The target is a PPOX class putative F420-dependent enzyme.

Target sequence: MSLFNPDALALLQKPFIGRMAVVDFDGYPHSVPVWYMLDGDDLVITSFRDTRKVEYLRANPKGSIVVGGEDEVGIGYLIKGEFTVEDDLDWSWQRKITLLYEDPVTAEAHLAEWSQQPAVLIRLHPRKVVKVY

Starting minibinder sequence: MRKTKAVIDLFALYNPEKRDKAKELINSFVYSVDTDAPDDEVERKYNLALDAILENIKDKKAQGQLVVMLAMYY

Predicted starting complex, target first:
Amino acid sequence: MSLFNPDALALLQKPFIGRMAVVDFDGYPHSVPVWYMLDGDDLVITSFRDTRKVEYLRANPKGSIVVGGEDEVGIGYLIKGEFTVEDDLDWSWQRKITLLYEDPVTAEAHLAEWSQQPAVLIRLHPRKVVKVY
Amino acid sequence: MRKTKAVIDLFALYNPEKRDKAKELINSFVYSVDTDAPDDEVERKYNLALDAILENIKDKKAQGQLVVMLAMYY
């Protein structure tokens, strides 16, 4: 049974910028903008492997994503849960997510560069959904 | 090092006059992550690169895209 009601699912299928929060080594929030997509009941994010957010997630998988509340959409959600990190060995998730946010010509140019370094798929397993806008 | 060409090129499409400064700031930030610099140094350099984007890119869609692309390194 999904934690997302139909309004939340409709919003989450739009290419909005997510605000991802993870816990740094001092216990403070580290919050950065990300591109995301739905994969079943999970939210997935493409990331380079060698980043601070991935290091923090390996130490503490708890975090959140806020989506919505942007200019044209007055409704937004805080999605709390645990993140997992898995290798994106063929960059297929990086490509899939990028094509949601960029036209194919721009995306291909960026992907040619971005696929020259290791990528991971960061998966948020939702535990709680809170309307915050 | 060519890991940052995409973000620098997109910046320069909207502000070619500031390309070299943006490149300097973006690469300084990315290098600090790559070399595992202390958190306060990485944060300061990130903010300098971010400020260059916010101050020099007027198109809101391009600005948002560049901010996400910069954060891909953080």

All structures and binding effects here are computed rather than measured, so they may be mistaken.

## What do A6G, Q65N, A71K and Y73F do?

Predicted affinity is lower, so the starting design remains the parent. Binder N65 hydrogen-bonds to target W35 instead of E102, and G6 lacks the methyl group that rested on target H110. The binder's middle loop also lets go of target R52. Glycine may loosen the first helix, but no single mutation can be blamed.

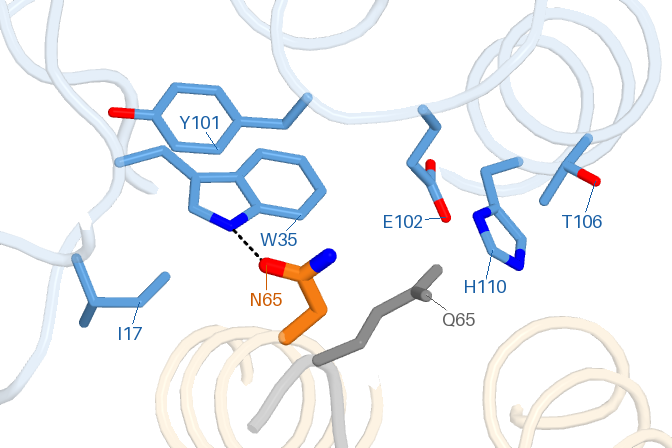
Q65N, with the old side chain gray, the new one orange, and target residues including W35 and E102 blue. Here and below, any dashes link polar atoms that lie close in one sampled model; only those that persist from model to model count as bonds in the text.

## What about S28D, D36N, A52F and Q65H?

This set is predicted to boost binding and becomes the parent. Binder H65 keeps the hydrogen bond to target E102 and leans on W35, while binder K3 reaches target Q116. D36N trades away a salt bridge to target R52 but removes a like charge near E55. The other mutations make no lasting target contact, and the credit cannot be divided.

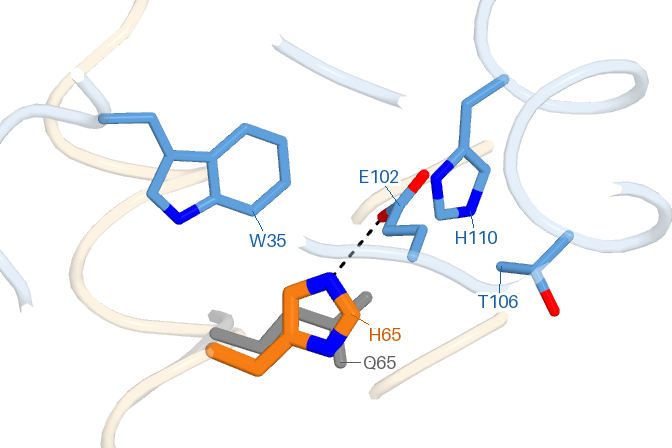
Q65H beside target W35, E102 and H110.

## How do R2K and K5L fare?

Predicted affinity falls, and the parent stays. Binder R2 hydrogen-bonds to target Q117 and the backbone of target D50, whereas lysine holds neither, suggesting that positive charge alone is not enough. At binder position 5, a backbone hydrogen bond to target E113 also disappears.

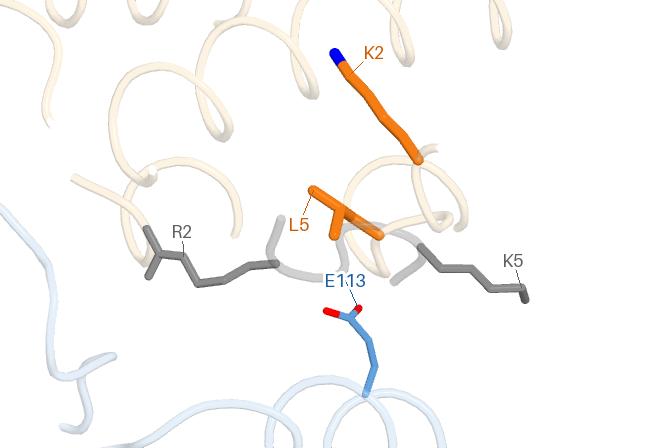
R2K and K5L near target E113, with the old binder laid onto the new pose.

## Do A6S and N36D change anything?

Predicted affinity hardly moves, so neither is kept. Binder S6 retains alanine's contacts and adds a hydrogen bond to target E113. Binder D36 regains its salt bridge to target R52 but sits near the negative E55, so attraction and repulsion may cancel.

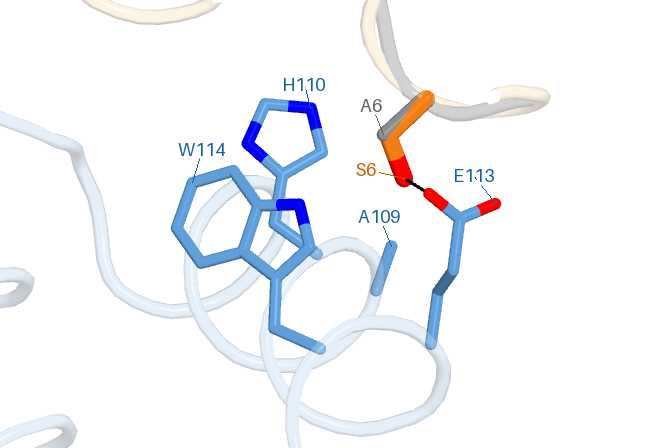
A6S beside target H110, E113 and W114.

## What happens with R2E and Y46F?

The design is about level with the parent in predicted affinity and is set aside. Binder E2 loses arginine's hydrogen bonds, K3 leaves target E113 and Q116, and Y46F removes a glancing contact with target P33. The contacts don't explain why these losses cost so little, but R2 now looks less essential.

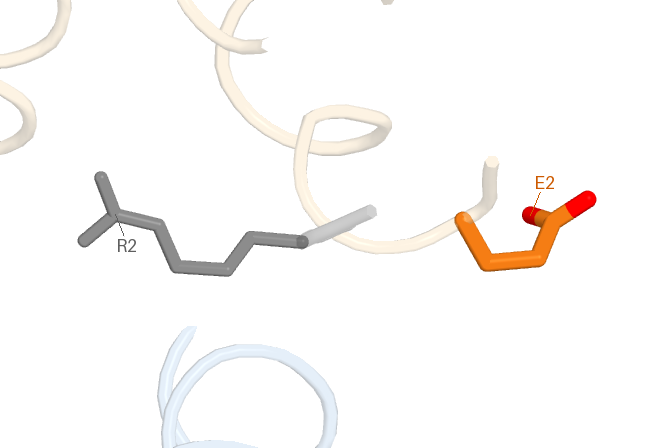
R2E, with the old binder laid onto the new pose and no target residue close enough to draw.

## Where do A6N and E41V lead?

They lead to higher predicted affinity, and both carry forward. Binder N6 extends alanine's packing from target H110 to E113 and W114, and its amide hydrogen-bonds to E113 and the H110 backbone. Binder position 41 has no stable target contact before or after, though an indirect contribution is possible.

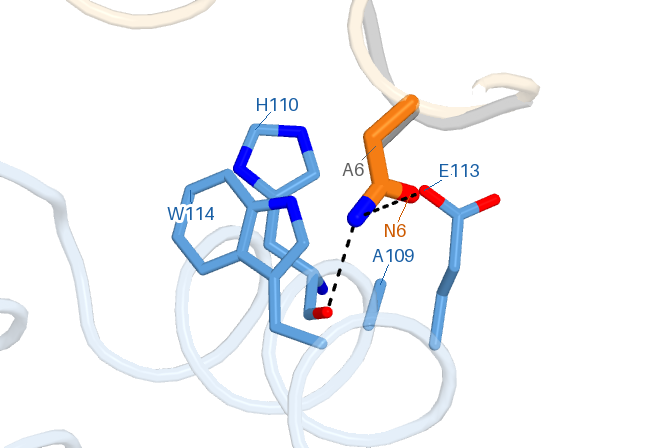
A6N among target A109, H110, E113 and W114.

## What comes of R2Y, T4K, H65D and M69D?

Predicted affinity is far lower, and the design is dropped. It cannot be placed reliably on the target, so its contacts are unknown. In the parent, binder H65 lies against target W35 and E102, and M69 against target H110 and W114. Aspartates would plausibly repel E102 and cover those rings poorly.

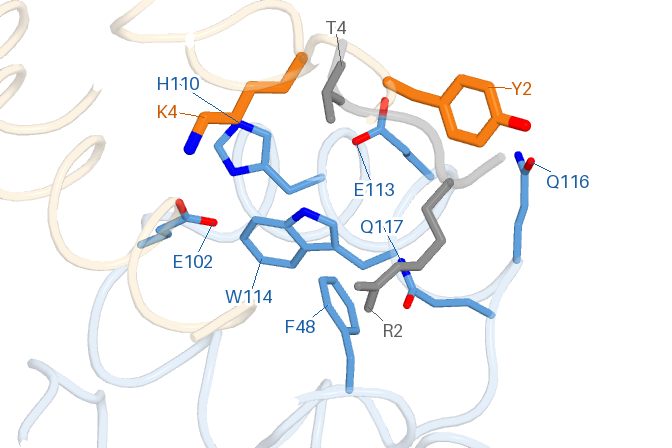
R2Y and T4K laid onto the parent's pose, with target residues including E113, Q116 and Q117.

## How about D39L and M72Q?

The pair is predicted to diminish binding sharply, leaving the parent in place. Leucine cannot replace binder D39's salt bridge to target R52, and binder Y74 stops packing against that arginine too. Binder Q72 still touches target F48 and W114, but a polar amide probably suits these aromatic rings less than methionine does.

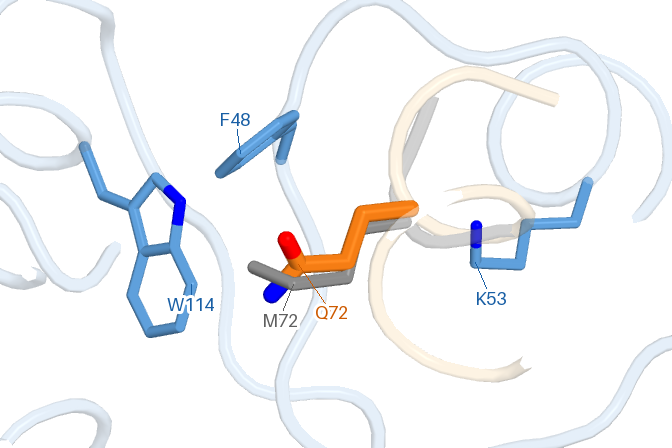
M72Q beside target F48, K53 and W114.

## What do T4S, V68S, Y73M and Y74F bring?

They bring much lower predicted affinity, and none is kept. No trustworthy pose emerges, but the parent offers a clue: binder V68 nestles among target I17, P33, V34 and W35, while Y73 meets target F48. A small, polar serine probably fits valine's greasy patch badly, although the other mutations may share the blame.

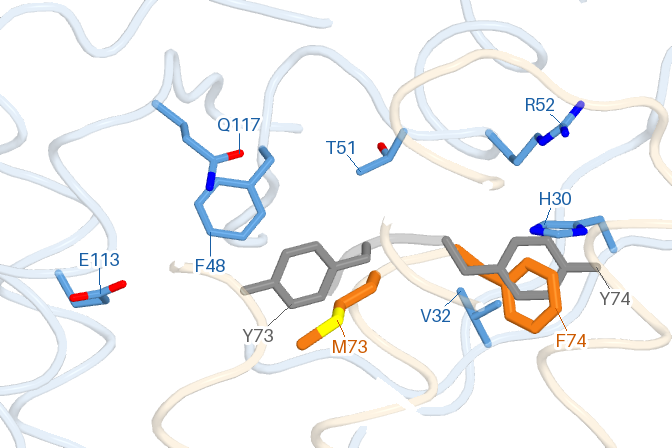
Y74F and Y73M with target residues including H30, V32, F48 and R52.

## What is the effect of L50D and H65Q?

Predicted affinity is far higher, making this the new parent. Binder Q65 gives up histidine's packing but keeps the hydrogen bond to target E102. Elsewhere, binder R2 settles against target D50, A71 meets target V32, and Y74 gains a backbone hydrogen bond to target H30.

The binder's own position 50 makes no persistent target contact. Since H65Q merely restores the starting residue, L50D may be helping indirectly, but this design does not separate them.

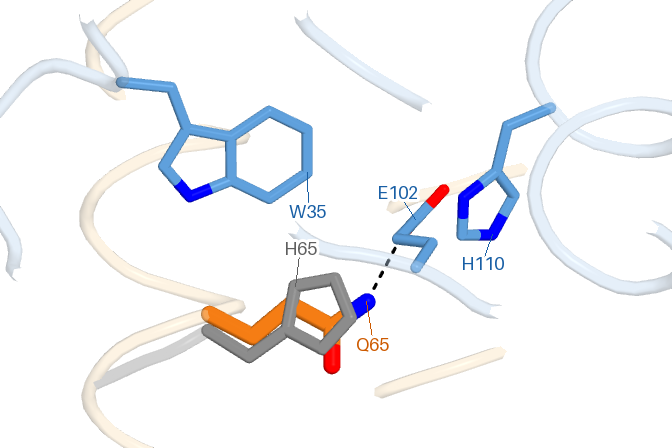
H65Q near target W35, E102 and H110.

## How do M69R and Y74W compare?

Predicted affinity drops steeply, so the parent stands. Binder R69 adds a salt bridge to target E102, and W74 reaches target V32. However, binder positions 2, 6 and 74 lose hydrogen bonds to target Q117, H110 and H30, respectively. The larger side chains may disturb the surrounding fit.

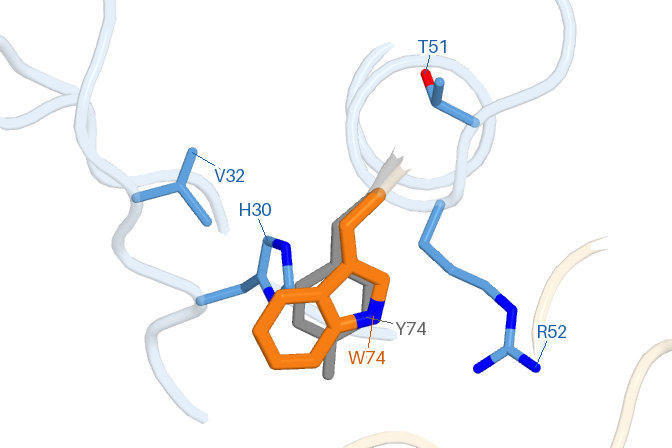
Y74W beside target H30, V32, T51 and R52.

## And K5R, V68P, Y73L and Y74R?

These are predicted to diminish binding greatly and are discarded. The pose is too uncertain to read contacts from. Proline may distort the binder helix facing target P33 and W35, and the last two mutations remove the rings that lie on target F48 and H30. Binder R74 could also repel target R52.

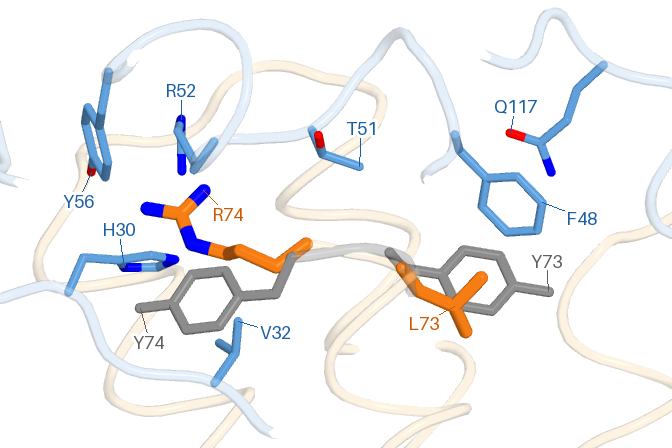
Y74R and Y73L laid onto the parent's pose, near target H30, F48 and R52.

## What follows from Q65Y and A71V?

Predicted affinity is far below the parent's, and neither carries forward. Binder Y65 gains contacts with target I17, W35 and Y101 but loses the hydrogen bond to E102. Binder V71 keeps alanine's contacts, while Y74 loses its bond to target H30. Extra bulk at either site may shift the helix.

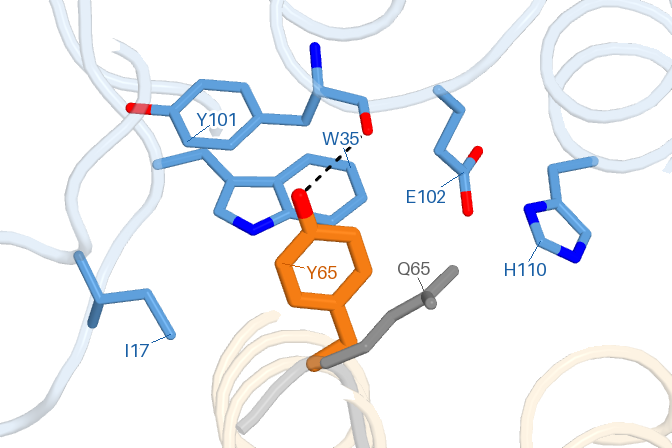
Q65Y among target I17, W35, Y101 and E102.

## Do N6A and N36D matter?

Predicted binding is essentially unchanged, and the parent is retained. Binder A6 loses asparagine's side-chain hydrogen bonds, while D36 swaps a hydrogen bond to target R52 for a salt bridge, again near E55. This cautions against crediting the earlier gain to A6N alone.

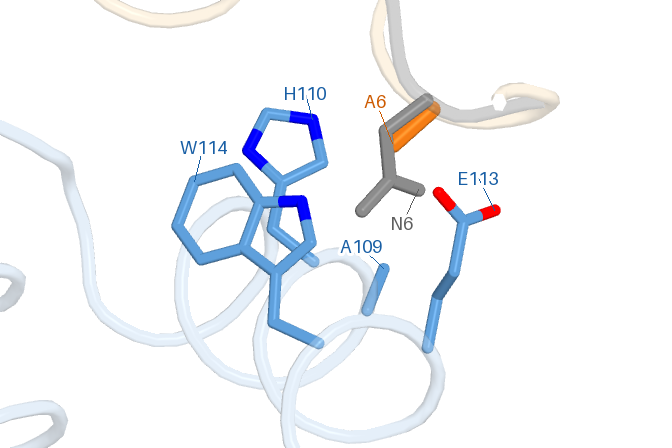
N6A beside target H110, E113 and W114.

## What happens with D39N and Y46M?

Much lower predicted affinity rules this design out. Binder N39 still hydrogen-bonds to target R52, but lacks aspartate's salt bridge and its bond to target Y56. Binder Y46 only grazes target P33 in the parent, so the lost charge is the likelier cause, though it is not isolated.

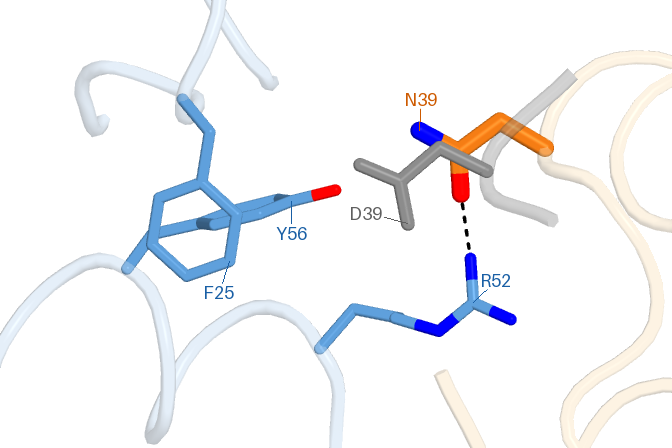
N39 replacing D39 (D39N) near target F25, R52 and Y56.

## How do V7A and N36D fare?

Predicted affinity holds about steady, so the parent stays. Binder position 7 has no lasting target contact either way. Binder D36 again pairs with target R52 close to E55, while binder V42 slips off R52. Once more, this salt bridge brings no evident benefit.

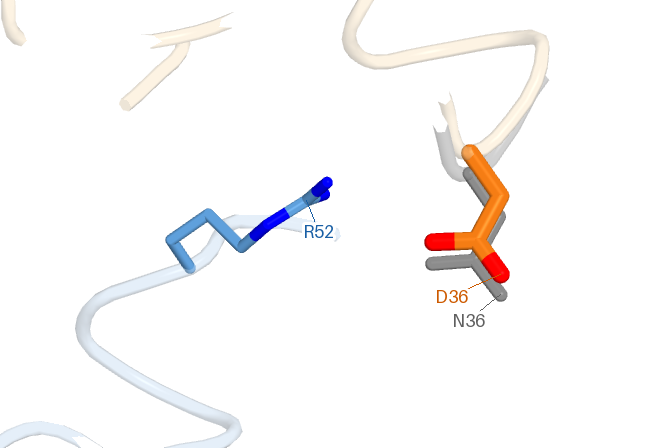
N36D beside target R52.

## What about D39R and A71V?

They are predicted to diminish binding severely, and neither is adopted. Binder R39 finds a salt bridge with target D26 but puts a positive charge beside R52, probably turning attraction into repulsion. As in the other design containing A71V, binder Y74 loses its bond to target H30, so valine may also contribute.

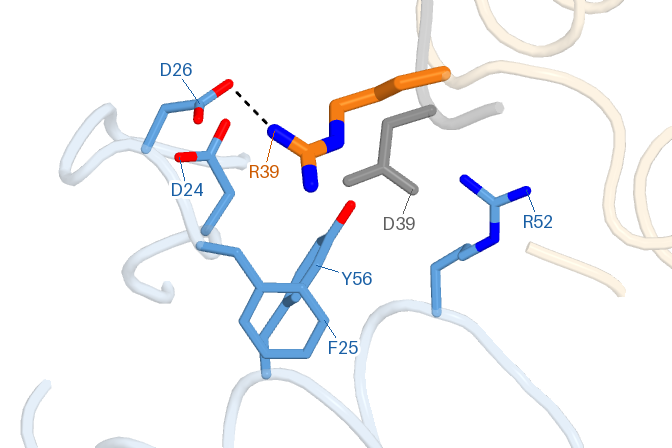
D39R with target residues including D26, R52 and Y56.

## What does this target want?

The best design is the one that introduces L50D and H65Q, with far higher predicted affinity than the start and a confidently modelled interface. Overall, it carries A6N, S28D, D36N, E41V, L50D and A52F.

Final sequence: MRKTKNVIDLFALYNPEKRDKAKELINDFVYSVDTNAPDDVVERKYNLADDFILENIKDKKAQGQLVVMLAMYY

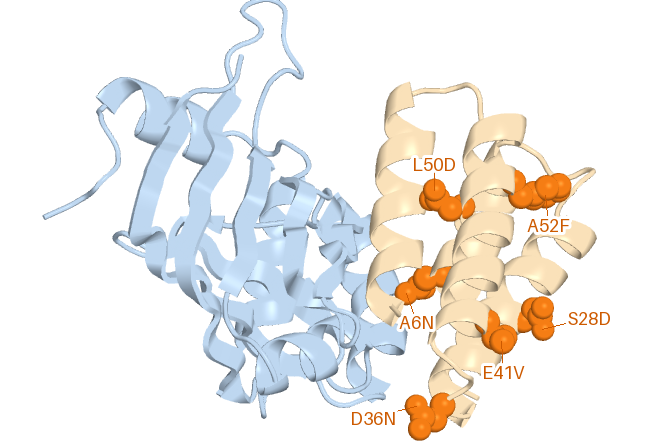
The final complex, with the target pale blue, the binder pale orange and side chains that differ from the start as orange spheres.

The predictions favor a largely hydrophobic face on the binder's last helix: V68 against target I17 and P33 through W35, a small A71 against V32 and P33, and M69, M72 and Y73 across target H110, W114 and F48. Binder Y74 follows, resting on target H30 and pairing its backbone with R52 and K53.

Around that core, they favor a negative residue at binder position 39 for target R52, and glutamine or histidine at 65 to hydrogen-bond with target E102. Binder R2, N6 and N36 add polar contacts but tolerate some replacements. Designs with polar or charged residues in the core, proline at 68, extra bulk at 71 or 74, or no negative charge at 39 all have lower predicted affinity. Because the mutations come in groups, each of these preferences remains an inference.